The target is Hfq, a bacterial RNA chaperone. The site combines a stretch of strand with the loops and helices around it.

Target sequence: MSNERSLKVQDGYLNFLRRERIPVAVHFLTGMQLRGIVRGFDTYTFVLELEGTNKQVLIFKHSVLYIDPMRPVGDVVGKLMEETQQQEQARQAQQKQQQKQKRPQPKAEPARAE

The binder is a 79-residue minibinder with this starting sequence: SPPRFAMPLLDDSEASIRLLERVAGSAAGAIAFIRRAVRRLVDDARRDPGASPEQRRRYIARVRAFGERSEAQIRRLAQ

The binder's N-terminal loop runs along target L65 to D75, making backbone hydrogen bonds. Its three helices meet the target around L29, L65 and Y66, and from D75 to E82. Every gain, loss or lack of effect described here is a computed estimate, as is every structure; none is measured. Each design is made from the current lead and compared with it, beginning with the starting sequence.

What does R4E+R69Y do, in the binder's loop and third helix?

Prediction: The design is predicted to bind far worse. In the current lead, binder R4 rests against target P69 and M70, and binder R69 against target M1. The variant cannot be placed reliably on Hfq. Reversing a charge near target D68 may be unfavorable, but neither change is tested alone.

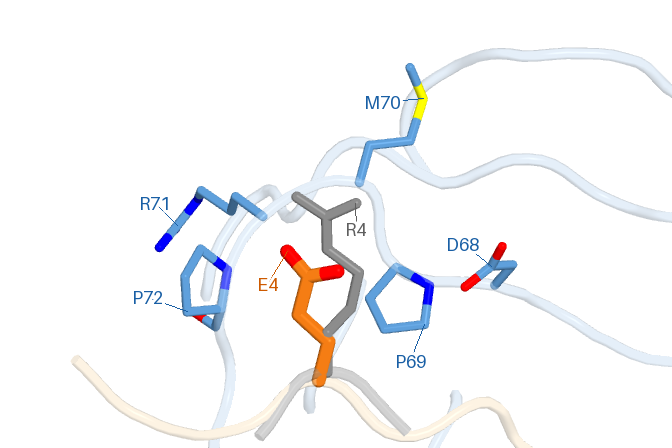
R4E near target D68 and P69 to P72, with the old side chain gray, the new one orange and target residues blue. These views use one predicted model apiece and draw its polar contacts as dashes; the text follows the consensus of the predictions, so the two can differ.

How does the loop change P3Y fare?

Prediction: It scores below the current lead. Binder P3 makes backbone hydrogen bonds with target V73 and G74, whereas tyrosine only grazes target P69 and R71. Binder L9 also loses contact with target K61. Proline's rigid ring probably holds the loop in a shape suited to those bonds.

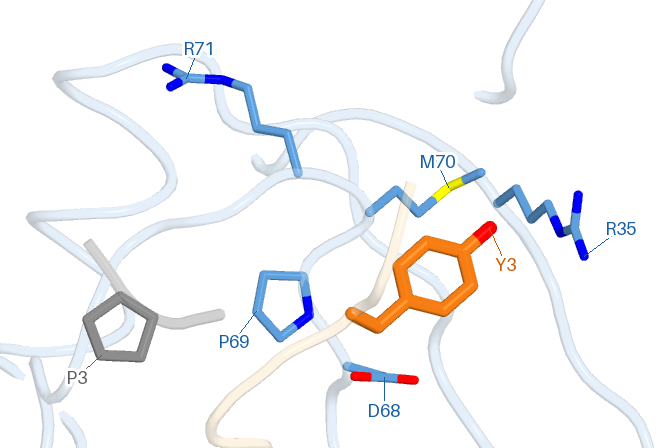
P3Y near target P69 and R71, with the old binder laid onto the new pose.

What happens with F5Y+L9F, both in the loop?

Prediction: The pair underperforms badly in silico. Binder F5 originally lies against target D75, while binder L9 sits among target K61, V64 and I67 and bonds to the backbone of target L65. No dependable pose emerges for the variant. A ring at position 9 may crowd that spot, though F5Y could also be responsible.

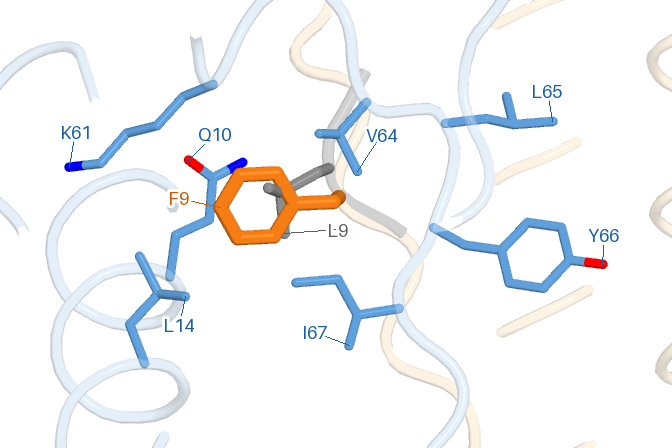
L9F among target Q10, K61, V64 and I67.

And the loop pair L9I+D12P?

Prediction: It is predicted to destabilize the complex greatly. Binder D12 has no steady target partner in the current lead, and the variant's placement is too uncertain to describe. Isoleucine reshapes the side chain facing target V64 and I67, while proline restricts the backbone, so either might disturb the loop.

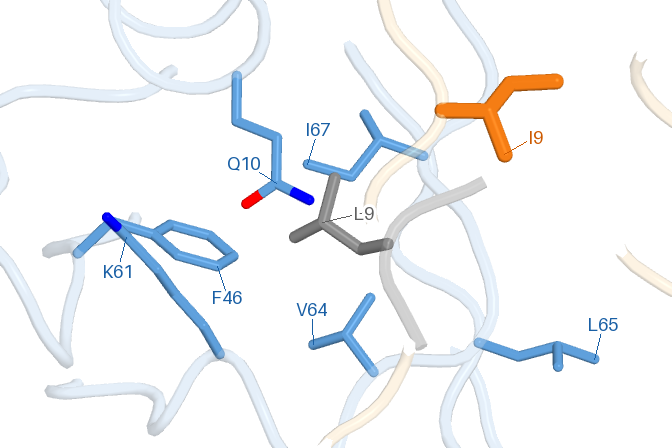
L9I near target K61, V64 and I67, with the variant laid onto the earlier design's pose.

What does the loop change F5I do alone?

Prediction: The design scores far below the current lead. The binder gives up the ring that lies against target D75, and its position on Hfq becomes uncertain. Both side chains are hydrophobic, so the flat shape of phenylalanine may be what matters.

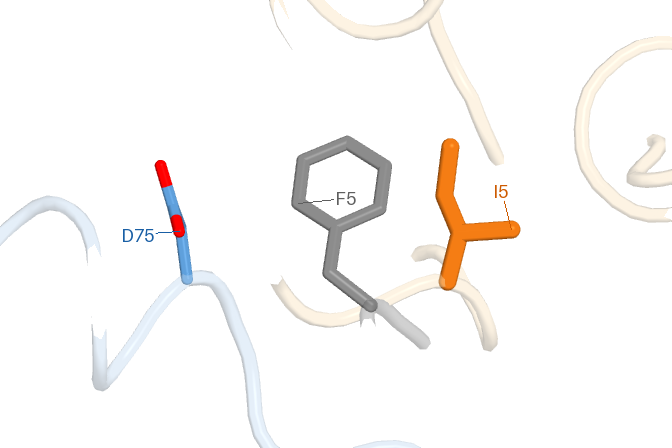
F5I beside target D75.

How does A6F+R40S, in the loop and second helix, compare?

Prediction: It is predicted to bind much worse. The small binder A6 fits against target Y66 and D68, while binder R40 only brushes target H27 and Y66. The variant has no reliable pose. A lack of room for phenylalanine is plausible, but the effects cannot be separated.

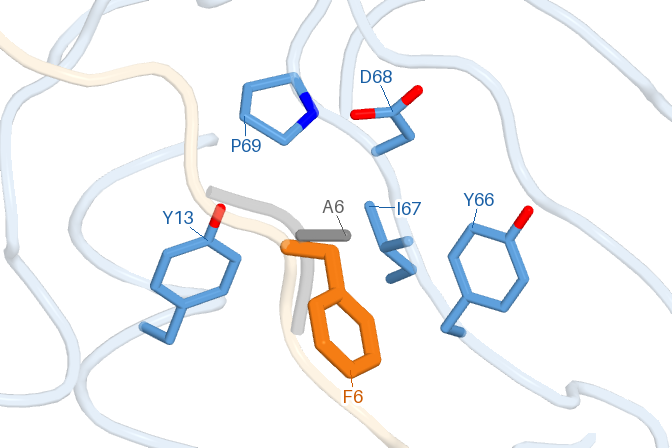
A6F near target Y13, Y66 and D68.

What about L9V+R62I, in the loop and third helix?

Prediction: The design outperforms the current lead in silico and takes its place. Binder V9 keeps leucine's contacts with target V64, L65 and I67, trades target K61 for Y66, and adds a backbone hydrogen bond to target Q10. At binder position 62, a salt bridge to target D75 is lost, but isoleucine keeps target M81 and reaches V77, nonpolar partners that should suit it. Elsewhere, binder M7, Q55 and R58 gain contacts with target V9, D75 and G78, respectively. Both changes carry forward.

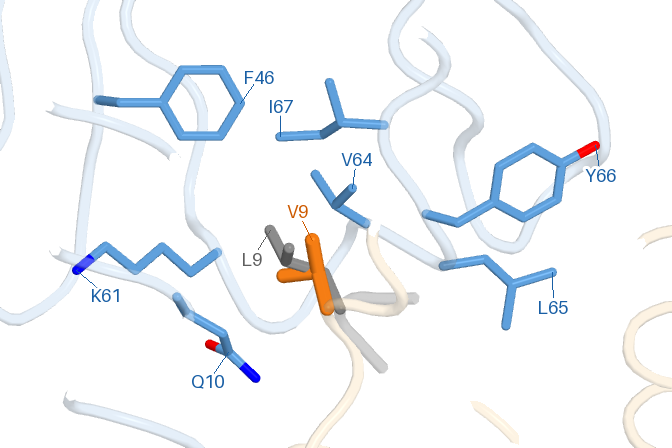
L9V among target Q10, V64, Y66 and I67.

What if V9L restores the loop's leucine while binder I62 stays?

Prediction: The design scores below the current lead. Leucine keeps the backbone hydrogen bonds to target Q10 and L65 and presses against Q10 and K61, but loses target Y66. This isolates a preference for valine, whose shorter, branched side chain may fit better beside the target strand.

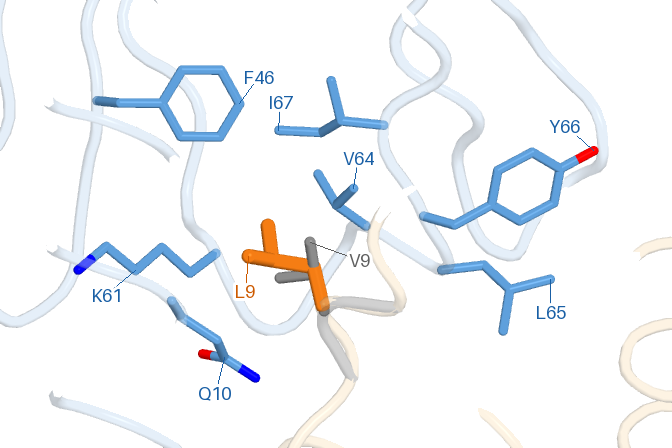
V9L among target Q10, K61, V64 and Y66.

How does P2E, near the binder's N-terminus, fare?

Prediction: It scores about level with the current lead and is not kept. Proline touches target P72 and G74. Glutamate loses the former but stays against G74 and hydrogen bonds to its backbone, so the exchange may roughly cancel.

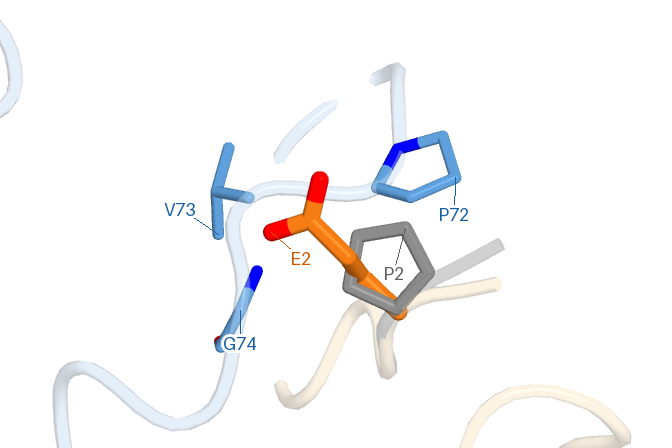
P2E beside target P72, V73 and G74.

What does R4A do in the loop?

Prediction: It is predicted to destabilize the complex severely. In the current lead, binder R4 forms a salt bridge with target D68, hydrogen bonds to the backbone of target P69, and lies along P69 to P72. Alanine barely reaches this stretch, and binder L10 also loses its contact with target L29 and its backbone bond to V64. Arginine's charge and length both appear useful.

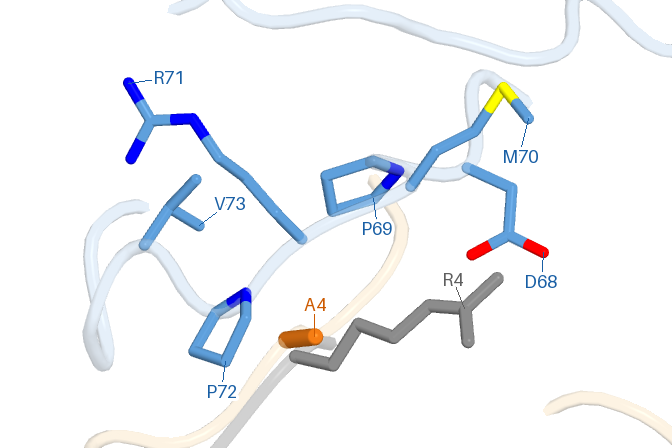
R4A along target D68 to V73.

What follows from M7H, in the middle of the loop?

Prediction: The design underperforms by a wide margin in silico. Binder M7 nestles among target V9, Q10, Y13 and V77. Histidine retains target Y13, V77 and the backbone bond to I67 but loses V9 and Q10, while binder F5 parts from target D75. A rigid, polar ring seems ill suited to this largely nonpolar pocket.

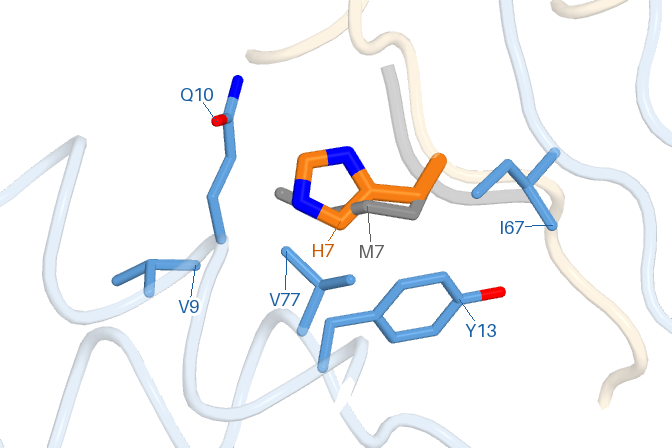
M7H among target V9, Q10, Y13 and V77.

And M7L at the same position?

Prediction: This too is predicted to bind far worse. Leucine keeps target Q10, Y13 and the backbone bond to I67, but misses target V9 and V77. Hydrophobicity alone seems insufficient, and the pocket probably favors methionine's long, flexible, unbranched chain.

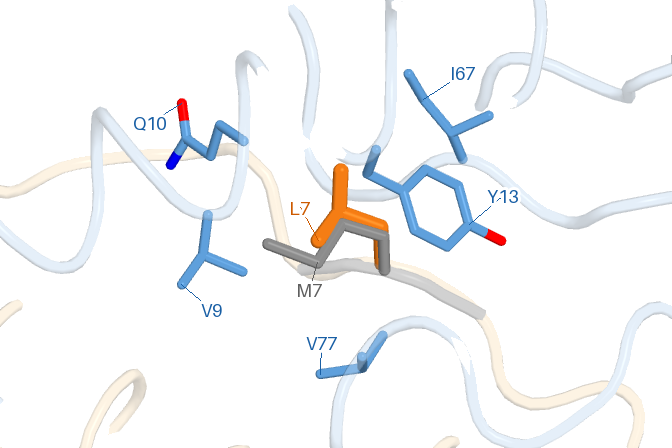
M7L among target V9, Q10, Y13 and V77.

How does the loop pair A6S+V9L compare?

Prediction: It scores far below the current lead. Serine keeps alanine's contacts with target Y66 and D68 and adds a hydrogen bond to D68, while leucine again loses target Y66. The drop exceeds that of V9L alone, suggesting that serine adds a cost here, although its contacts do not explain why.

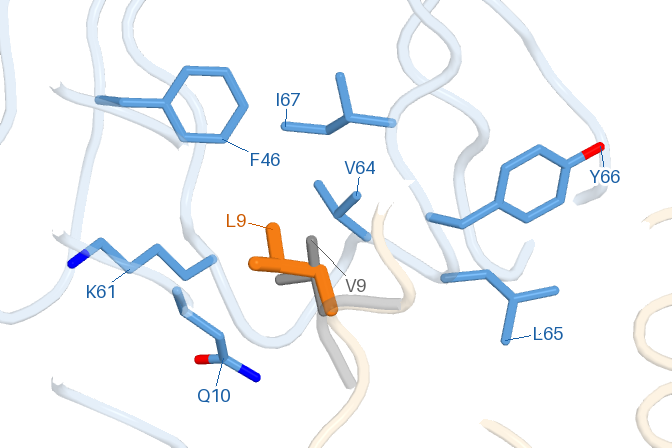
V9L near target Q10, V64, Y66 and I67.

What happens with P8F in the loop?

Prediction: The change is predicted to destabilize the complex strongly. Binder P8 only skims target Q10, L65 and Y66, whereas phenylalanine settles against L65. The contacts do not account for the loss, and proline may matter mainly by shaping the loop.

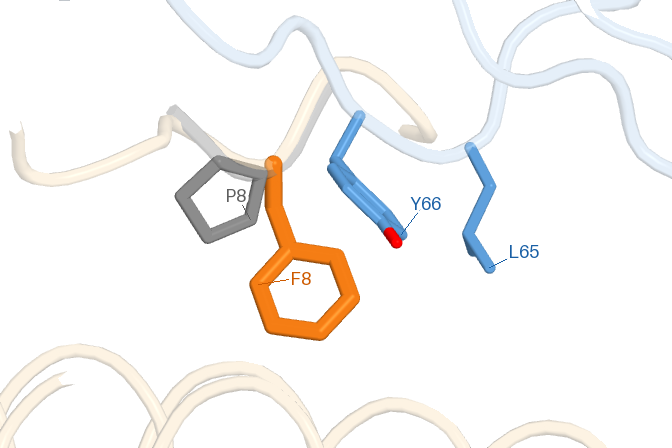
P8F beside target L65 and Y66.

What does F66W do in the third helix?

Prediction: The design is predicted to bind better and becomes the current lead. In the previous lead, binder F66 hardly reaches target L65, but tryptophan rests against it. The larger ring probably covers this nonpolar side chain more fully.

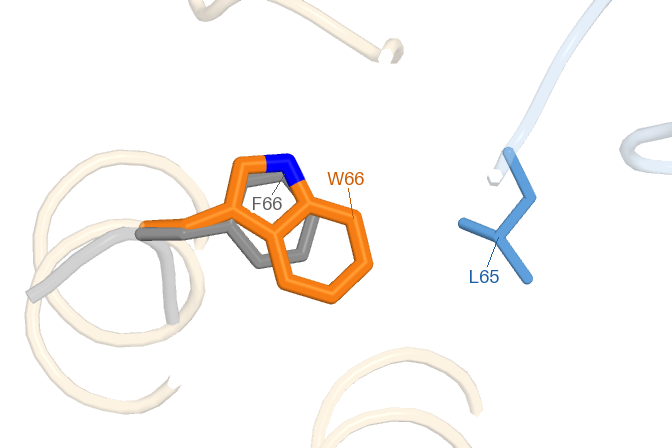
F66W beside target L65.

How does I62F fare in the same helix?

Prediction: It is predicted to stabilize the complex and is carried forward. Phenylalanine keeps isoleucine's contacts with target V77 and M81 and extends to target M1 and V9, apparently filling more of a hydrophobic patch. In the loop, the backbone of binder F5 gains a hydrogen bond to target Y13, and binder D12 now touches and hydrogen bonds to target N3.

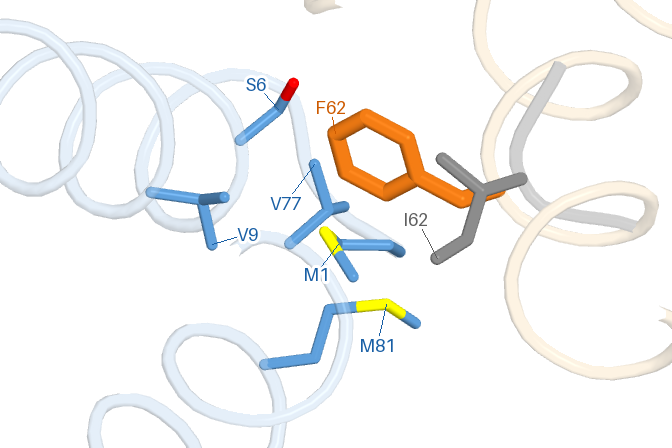
I62F among target M1, V9, V77 and M81.

What about A37Y+R58N, in the second and third helices?

Prediction: The design scores far below the current lead. Tyrosine keeps binder A37's contact with target L65 and adds Y66, but binder L41 loses target Y66 and binder D12 no longer rests on target N3. Binder R58 forms salt bridges with target D75 and E82 and lies against G78 and M81, whereas asparagine only grazes M81. Lost charge pairing and crowding by tyrosine are both plausible causes.

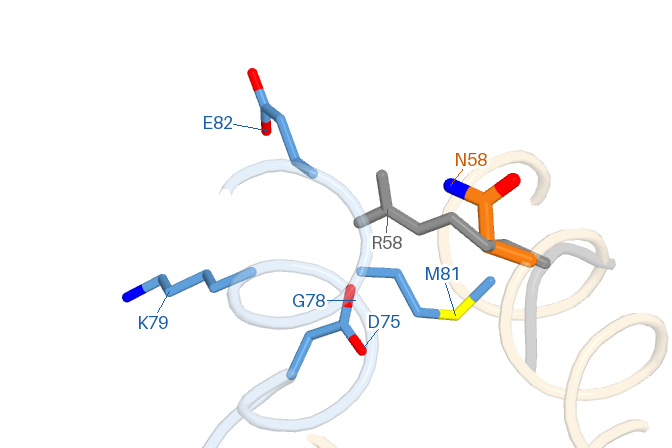
R58N near target D75, G78, M81 and E82.

The best design overall carries L9V+R62F+F66W and is predicted to bind far better than the start.

Final sequence: SPPRFAMPVLDDSEASIRLLERVAGSAAGAIAFIRRAVRRLVDDARRDPGASPEQRRRYIAFVRAWGERSEAQIRRLAQ

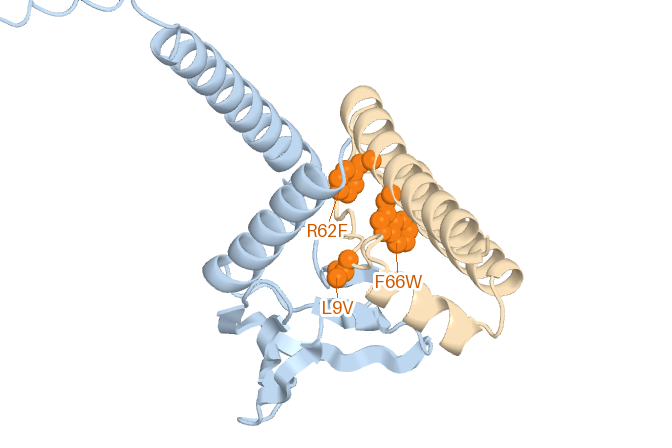
The whole final complex, with the target pale blue, the binder pale orange and the side chains changed by L9V+R62F+F66W as orange spheres.

The predictions favor a binder loop that pairs its backbone with target V64, L65, I67, V73 and G74. Within that loop, they favor prolines at 3 and 8, arginine at 4 to meet target D68, phenylalanine at 5, methionine at 7 for the pocket around target Y13, and a compact valine at 9. Alanine appears preferable at 6, though it is only replaced in paired changes. Position 2 accepts either proline or glutamate.

On the binder's third helix, they favor large aromatics facing nonpolar surfaces: phenylalanine at 62 against target V9, V77 and M81, and tryptophan at 66 against target L65. Arginine at 58, facing the acidic target D75 and E82, is probably worth keeping.

The changes to avoid are mostly in the loop: removing the arginine, replacing the prolines at 3 and 8 with aromatics, or treating hydrophobic side chains at 5, 7 and 9 as interchangeable. An added contact there does not by itself mean better predicted binding.